Mutations in a minibinder against a DUF6933 domain-containing protein

A helix-borne phenylalanine, with a tyrosine and a second phenylalanine roughly a turn further on, gives an aromatic character to this site on the DUF6933 domain-containing protein of Echinicola jeungdonensis. Charged side chains and a stretch of loop lie nearby. All structures and outcomes described here are computed, and no affinity has been measured.

Target sequence: MKKIIIKGYFMANIYCTKKLEKLIGKKNMAANPSENLLGNWNANIFTFKQRKCLILVNEETYYSVLFLDVLKADILNFHHLFYERLIEQLTYDHIHFPHEYSPKILNDLQPIFLPTNNNRRILGVMNQFISDTVFHIDYFFEGKLADVDVSFINNKLTTDLVKALMVKGEGDTWTNGQPITAMKTKISECCHP

Starting binder, 63 residues: MSEKLREYIEALRRYAREGNLDGAIIALFDIINELKKAKDLSKAEKKAILFEADRIVEDVKRQ

Computed backbone of the complex, before any changes:
């Protein structure tokens, strides 16, 4: 029997922290996760110099996507911002889809917000990444949010070593611990189910 | 400068001489975490350490 790639809507399931739940509101959240392509994400909101920022971290790869200086309205209508930043960061990190897939598939991902799943491991990594982000903005860009190259800072997070990644694998395979490498692998696997 | 920070800087330089990118990245992030805590260093001193450490890791990436 031939394996075929099934075309259809996939969701980006985004589990919120309690802080982000408060901002989004229960009425704007899904009750249950849906079928996804790139795995589930966790998201948190943080503030830098009175501006809202958002970080998403992938539960399987620990790949992060930073969103600096966002409005609540942008978060509540998140599809465009999610697509643009994700493709921008993947491109910056030189993560390419296999030939039979196009980066346009990211435009078909529909982000949905879900109540927290209390994944303490990813929450800890996310808090570390937020701390690192604030440090990098302050030291590489003199704390001037308008001057920040978000992809540069985000790459510092995606090239960091995450200990949890050193154990994850199918058939006893192992990652080298960087989110960027794990995300390359995940995208390749999603394209060849 | 704290003893931990000196140790991490030395580790970074050792990993860089060995061409060990993974070790260099670990040392860089250990340095960053120590710089966040340091109360005996000015912002200028922290910036100098950060930029040198970042340059070392970038050099290892290019090997």
């Amino acid at each position: 029997m031939k394996k075929i790639i099934i075309k259809g809507y996939f969701m980006a399931n985004i589990y919120c922290t309690k802080k982000l739940e408060k901002l989004i509101g229960k009425k704007n959240m899904a009750a249950n996760p849906s079928e996804n392509l790139l795995g589930n994400w966790n998201a948190n909101i943080f503030t830098f110099k009175q501006r809202k920022c958002l970080i998403l971290v992938n539960e399987e790869t620990y790949y992060s996507v930073l969103f600096l200086d966002v409005l609540k309205a942008d978060i509540l209508n998140f599809h465009h911002l999610f697509y643009e930043r994700l493709i921008e960061q993947l491109t910056y990190d030189h993560i390419h889809f296999p030939h039979e897939y196009s980066p346009k598939i990211l435009n078909d991902l529909q982000p949905i917000f879900l109540p927290t799943n209390n994944n303490r491991r990813i929450l800890g990594v996310m808090n570390q990444f937020i701390s690192d982000t604030v440090f990098h903005i302050d030291y590489f860009f003199e704390g001037k949010l308008a001057d920040v190259d978000v992809s540069f800072i985000n790459n510092k997070l995606t090239t960091d070593l995450v200990k949890a990644l050193m154990v994850k694998g199918e058939g006893d395979t192992w990652t080298n611990g960087q989110p960027i490498t794990a995300m390359k692998t995940k995208i390749s696997e999603c394209c060849h189910p | 400068m704290s003893e931990k920070l000196r140790e991490y800087i030395e580790a970074l330089r050792r990993y860089a001489r060995e061409g060990n990118l993974d070790g260099a990245i670990i040392a860089l992030f250990d340095i960053i975490n120590e710089l966040k805590k340091a109360k005996d260093l000015s912002k200028a001193e922290k910036k100098a350490i950060l930029f040198e450490a970042d340059r070392i890791v970038e050099d290892v990436k290019r090997q």

The binder engages the site through its second and third helices. Its I32, L35 and K36 gather around target F135, while K43, K46, L50 and F51 meet target Y139. Each variant is built on the template, meaning the best design up to that point, and is compared with it.

The first variant is D22N+K61R. In the starting binder, D22 of helix 2 only grazes target L161, and K61 of helix 3 has a similarly marginal contact with target N155. Predicted binding is improved, and the variant becomes the template. N22 settles against L161, R61 donates a hydrogen bond to the backbone of target T159, and binder I25 gains contact with target D160. A neutral amide may sit more comfortably than a carboxylate beside leucine, and arginine has more reach and more donor groups than lysine. Because the mutations arrive together, neither can be given the credit alone.

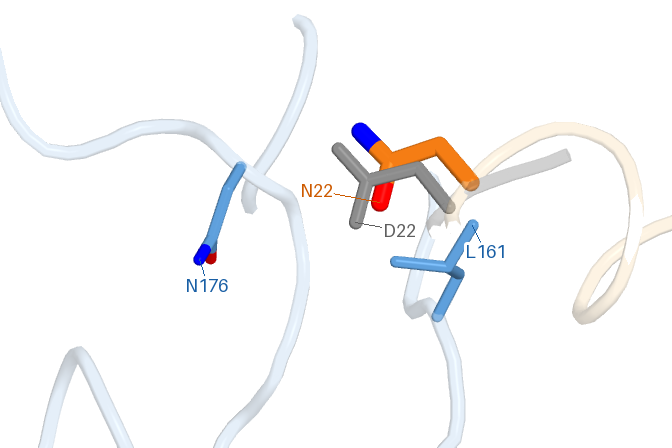
D22N near target L161 and N176, with the old side chain in gray, the new one in orange and target residues in blue. Here and below, any dashes link polar atoms that lie close in one sampled model; the description keeps to bonds found in a majority of the models.

K47N replaces a lysine of binder helix 3 that forms a salt bridge with target E142. Checked in silico, it looks like a large downgrade. The variant has no reliable bound arrangement, so its contacts cannot be described. Asparagine is both shorter and uncharged, which suggests that the loss of a positive group able to reach E142 is responsible.

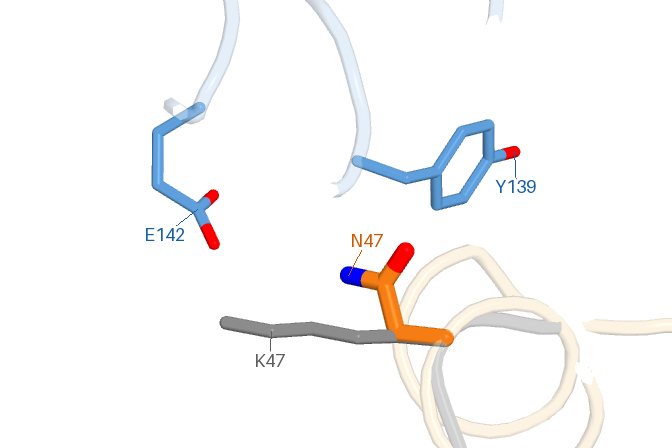
K47N, placed on the template's pose, with target Y139 and E142.

L35K alters a leucine of binder helix 2 that rests against target F135. The predicted change in binding is a large decrease, and the complex cannot be modelled with confidence. Leucine offers the phenyl ring a compact nonpolar surface. Lysine probably fits less well and brings a charge that is costly to shield from water.

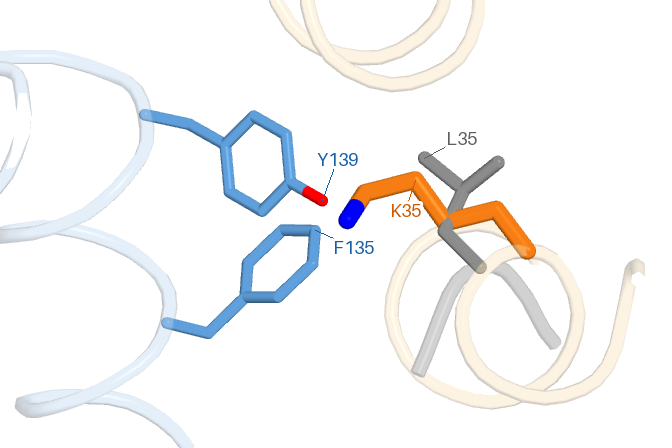
L35K, placed on the template's pose, with target F135 and Y139.

K36S concerns a binder lysine that hydrogen-bonds to target S131, pairs with D132 and lies along both S131 and F135. Carrying this mutation, the binder is severely impaired in predicted binding, and no dependable pose emerges. Lysine seems suited to this position because its hydrocarbon stem can cover the ring while its charged tip reaches the polar groups. Serine is too short to do both.

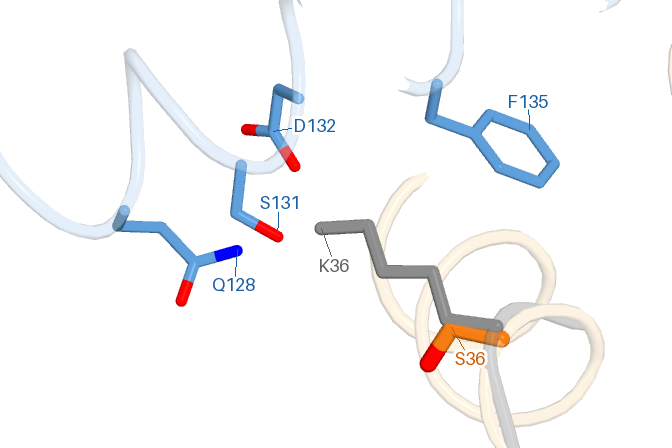
K36S, placed on the template's pose, with target Q128, S131, D132 and F135.

N22D+K37E restores the original aspartate where binder N22 touches target L161, and reverses the charge of binder K37, which has no persistent target contact. Per the model, binding moves downward. D22 still touches L161 and E37 makes no lasting contact, but binder R61 loses its hydrogen bond to the T159 backbone. Added negative charge may be unwelcome on a surface containing target D132 and D160, although the effects of the two mutations cannot be separated.

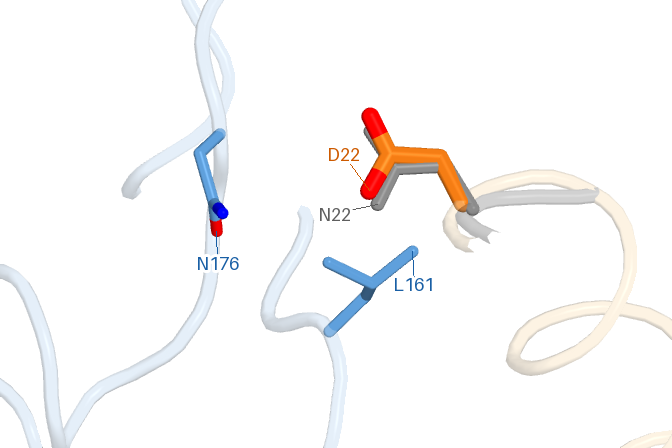
N22D with target L161 and N176.

N22R changes the same binder asparagine beside target L161, this time alone. The computed call is weakened binding. R22 lies against target W174 instead, and the binder's I25, K36 and R61 lose their respective contacts with D160, S131 and the T159 backbone, apart from the hydrogen bond that K36 keeps with S131. The long side chain may gain its new partner by shifting the binder. Among the residues tried here, the small neutral amide appears the best fit.

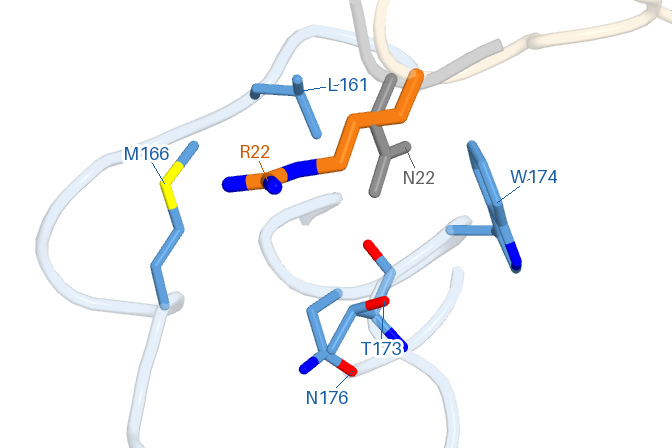
N22R with target L161, M166, T173, W174 and N176.

L50I+R61H changes two residues of binder helix 3. L50 touches target F135, Y139 and F140, and R61 bonds to the T159 backbone. In silico, the pair looks like a major downgrade. I50 keeps F135 and F140 but no longer reaches Y139, which binder F51 also loses. H61 has no stable partner, and a new salt bridge from binder E58 to target K156 does not compensate. Isoleucine branches closer to the backbone than leucine and histidine is shorter than arginine, so reduced reach at either position could explain the result.

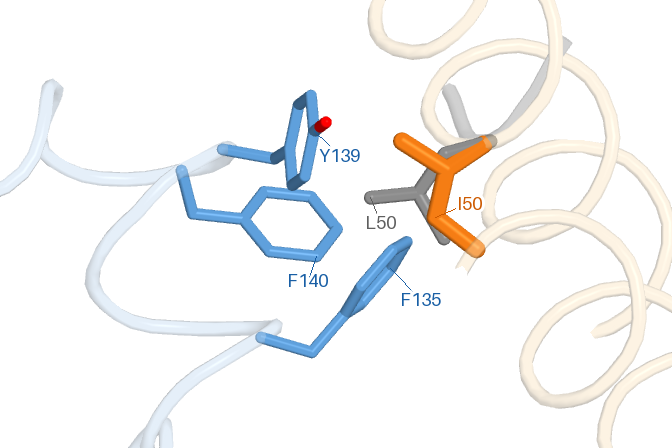
L50I with target F135, Y139 and F140.

F29H+K36E acts on binder helix 2, where F29 lies against target Q128 and D160, and K36 engages S131, D132 and F135. Predicted binding shows a steep decrease. H29 stays against D160 and hydrogen-bonds to it, while E36 retains only the F135 contact. Binder I25 loses D160, and binder N33 loses its hydrogen bond to Q128. A carboxylate facing D132 is the likelier cause, consistent with the need for lysine suggested by K36S, but a contribution from H29 cannot be excluded.

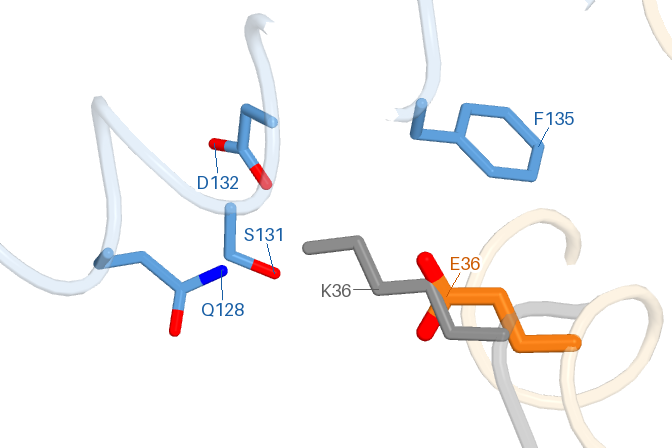
K36E with target Q128, S131, D132 and F135.

D54N+R61W replaces binder D54, which touches target F140 and forms a salt bridge with K156, together with R61, the donor to the T159 backbone. With these mutations, the binder is greatly impaired in predicted binding, and its placement on the target is uncertain. Asparagine keeps the size of aspartate but gives up the charge that complements K156, and tryptophan puts a rigid ring where a flexible donor stood. Either could be damaging.

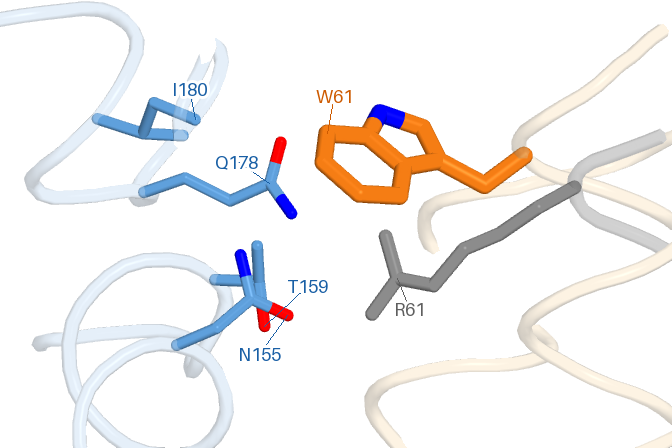
R61W with target N155, T159, Q178 and I180.

I25Y+L35F introduces aromatic rings at two positions in binder helix 2. I25 contacts target D160 and L161, and L35 contacts F135. Modelled binding moves sharply downward, with no trustworthy pose to inspect. Both replacements are bulkier than the originals, so crowding is a plausible explanation, though this variant does not show at which position.

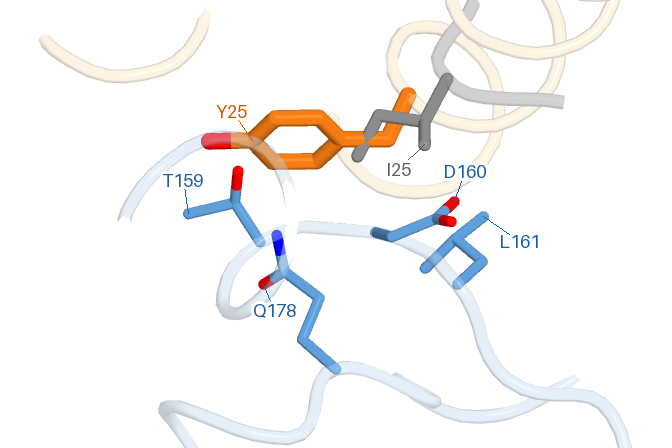
I25Y with target T159, D160, L161 and Q178.

K46R exchanges one positive residue for another where binder K46 leans on target Y139. The prediction is weakened binding. R46 keeps that contact and adds a hydrogen bond to the tyrosine, and binder K47 also comes against the ring, while K36 loses its packing with S131. These contacts do not readily explain the decline, and they show that an added hydrogen bond need not improve a design.

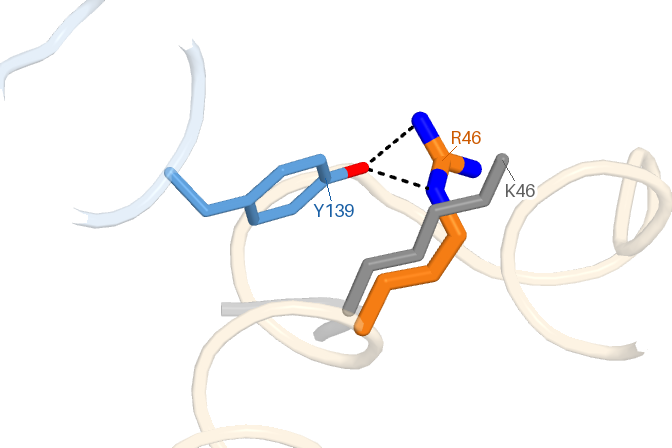
K46R with target Y139.

K43R makes the same exchange a helical turn earlier, at another binder lysine resting on target Y139. Checked computationally, it looks like an upgrade, and it is carried forward in the template. R43 remains against Y139, forms salt bridges with target D138 and E142, and hydrogen-bonds to the D138 backbone. Binder K47 gains contact with Y139, although N33 loses its bond to Q128. The broad guanidinium group probably succeeds here because it can serve both acids, which R46 does not engage.

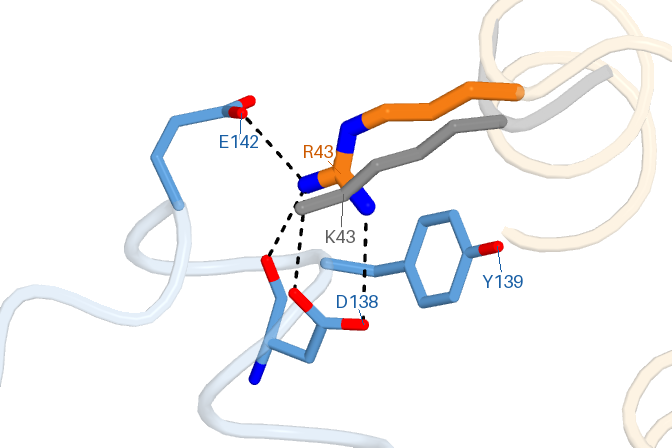
K43R with target D138, Y139 and E142.

F29S removes the ring from binder F29, which in the current template lies against target D160. The computed change in binding is an increase, and S29 joins the template. The serine makes only slight contact with D160, but the hydrogen bond from binder N33 to target Q128 returns. A large nonpolar ring may be a poor neighbour for a carboxylate, and removing it may let helix 2 settle. Any benefit appears to be indirect.

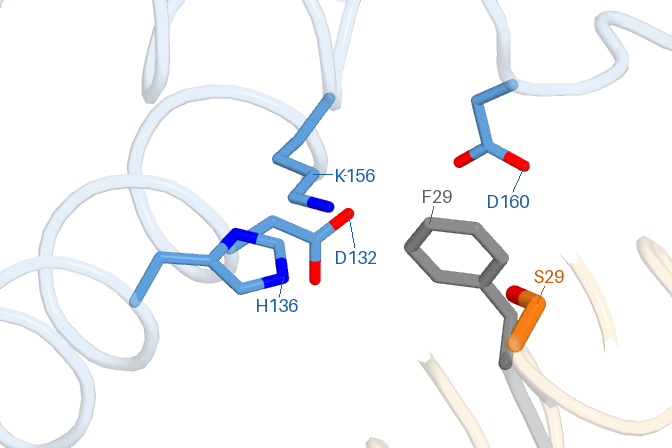
F29S with target D132, H136, K156 and D160.

R43I+L50V replaces binder R43, which engages target D138, Y139 and E142, and L50, which spans F135, Y139 and F140. Carrying both, the binder is impaired in predicted binding. I43 keeps only Y139, and V50 keeps only F135 and F140. Binder K47 and F51 also lose Y139. Valine thus repeats the contact pattern of isoleucine at position 50, suggesting that β-branched residues cover the tyrosine poorly, but the lost salt bridges of R43 could equally account for the outcome.

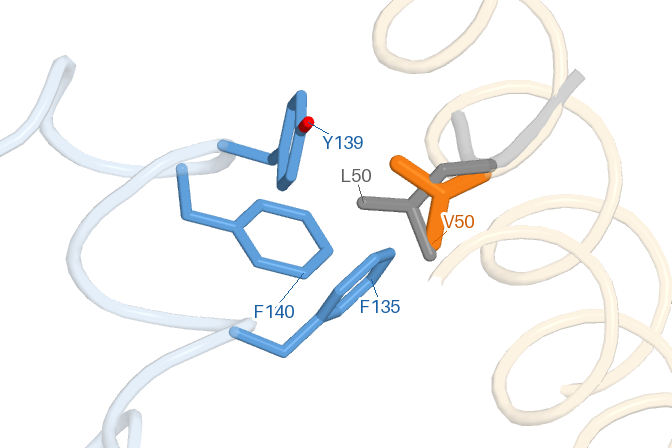
L50V with target F135, Y139 and F140.

I26Y+L50F enlarges binder I26, which touches target L161, and L50, which sits among F135, Y139 and F140. Per the model, binding moves neither clearly up nor down, so the template is retained. Y26 keeps L161, while F50 keeps the aromatic partners and adds target H136. Binder N22 gains a hydrogen bond to the N176 backbone, and E58 pairs with K156. Against this, D54 loses F140, and R61 loses its packing with T159 and a hydrogen bond to Q178 that the template now has. The rings appear to be accommodated, with gains and losses roughly cancelling.

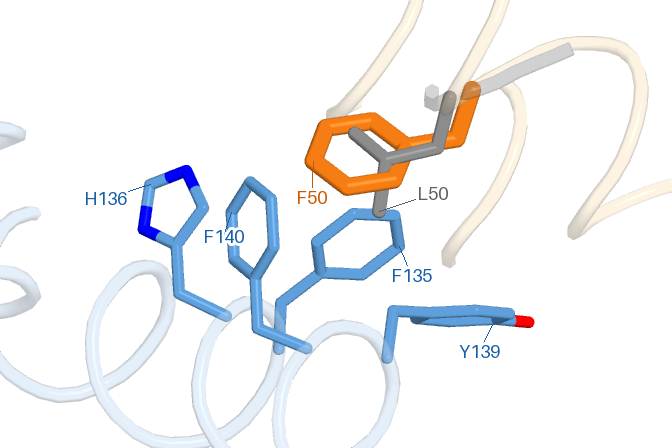
L50F with target F135, H136, Y139 and F140.

I25Y, now alone, replaces the binder isoleucine that contacts target D160 and L161. The computed call is weakened binding. Y25 lies against T159 and Q178 instead. Binder R61 loses its packing with T159 and its bond to Q178, and N22 loses L161, while K36 gains packing with D132. The tyrosine seems to compete for the surface that R61 uses. The larger predicted loss with I25Y+L35F suggests an additional cost from F35, although that variant had an earlier template.

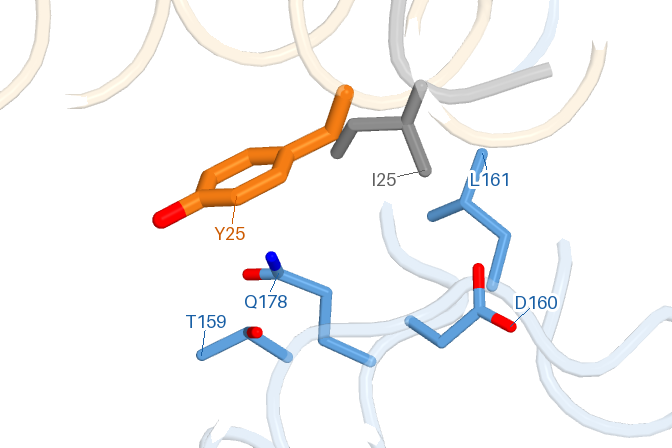
I25Y with target T159, D160, L161 and Q178.

The best design overall carries D22N+F29S+K43R+K61R. It is predicted to bind far better than the starting binder, and its interface is modelled with confidence.

Final binder sequence: MSEKLREYIEALRRYAREGNLNGAIIALSDIINELKKAKDLSRAEKKAILFEADRIVEDVRRQ

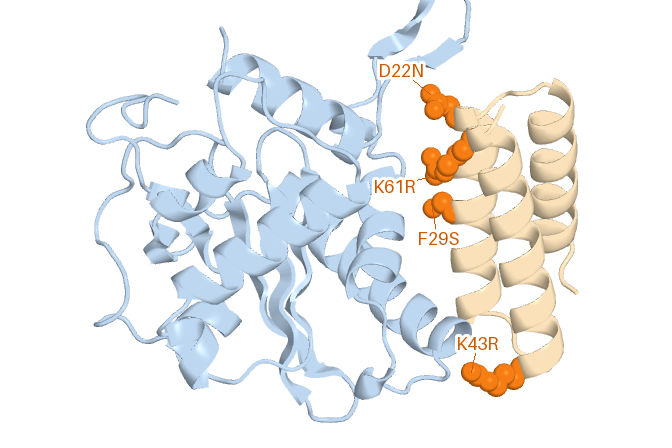
The whole final complex, with the target in pale blue, the binder in pale orange and side chains that differ from the start as orange spheres.

The predictions favor a binder that covers target F135, Y139 and F140 with nonpolar side chains, supplied here by I32, L35, L50 and F51. Leucine is preferred to lysine at binder position 35. Position 50 appears to need leucine or phenylalanine to reach Y139, though it was never varied alone. Around this patch, the favored arrangement matches the target's charges, with binder K36 facing D132, R43 facing D138 and E142, K47 facing E142, and, on less direct evidence, D54 facing K156.

Toward the target's loops, the predictions favor a small neutral N22 beside L161 and the W174 backbone, a compact I25 against D160 and L161, serine in place of phenylalanine at 29, and R61 bonding to T159 and Q178. They argue against shortening and neutralizing the lysines at 36 and 47, against tyrosine at 25, and against arginine at 22 or 46, where a new contact comes with weaker predicted binding.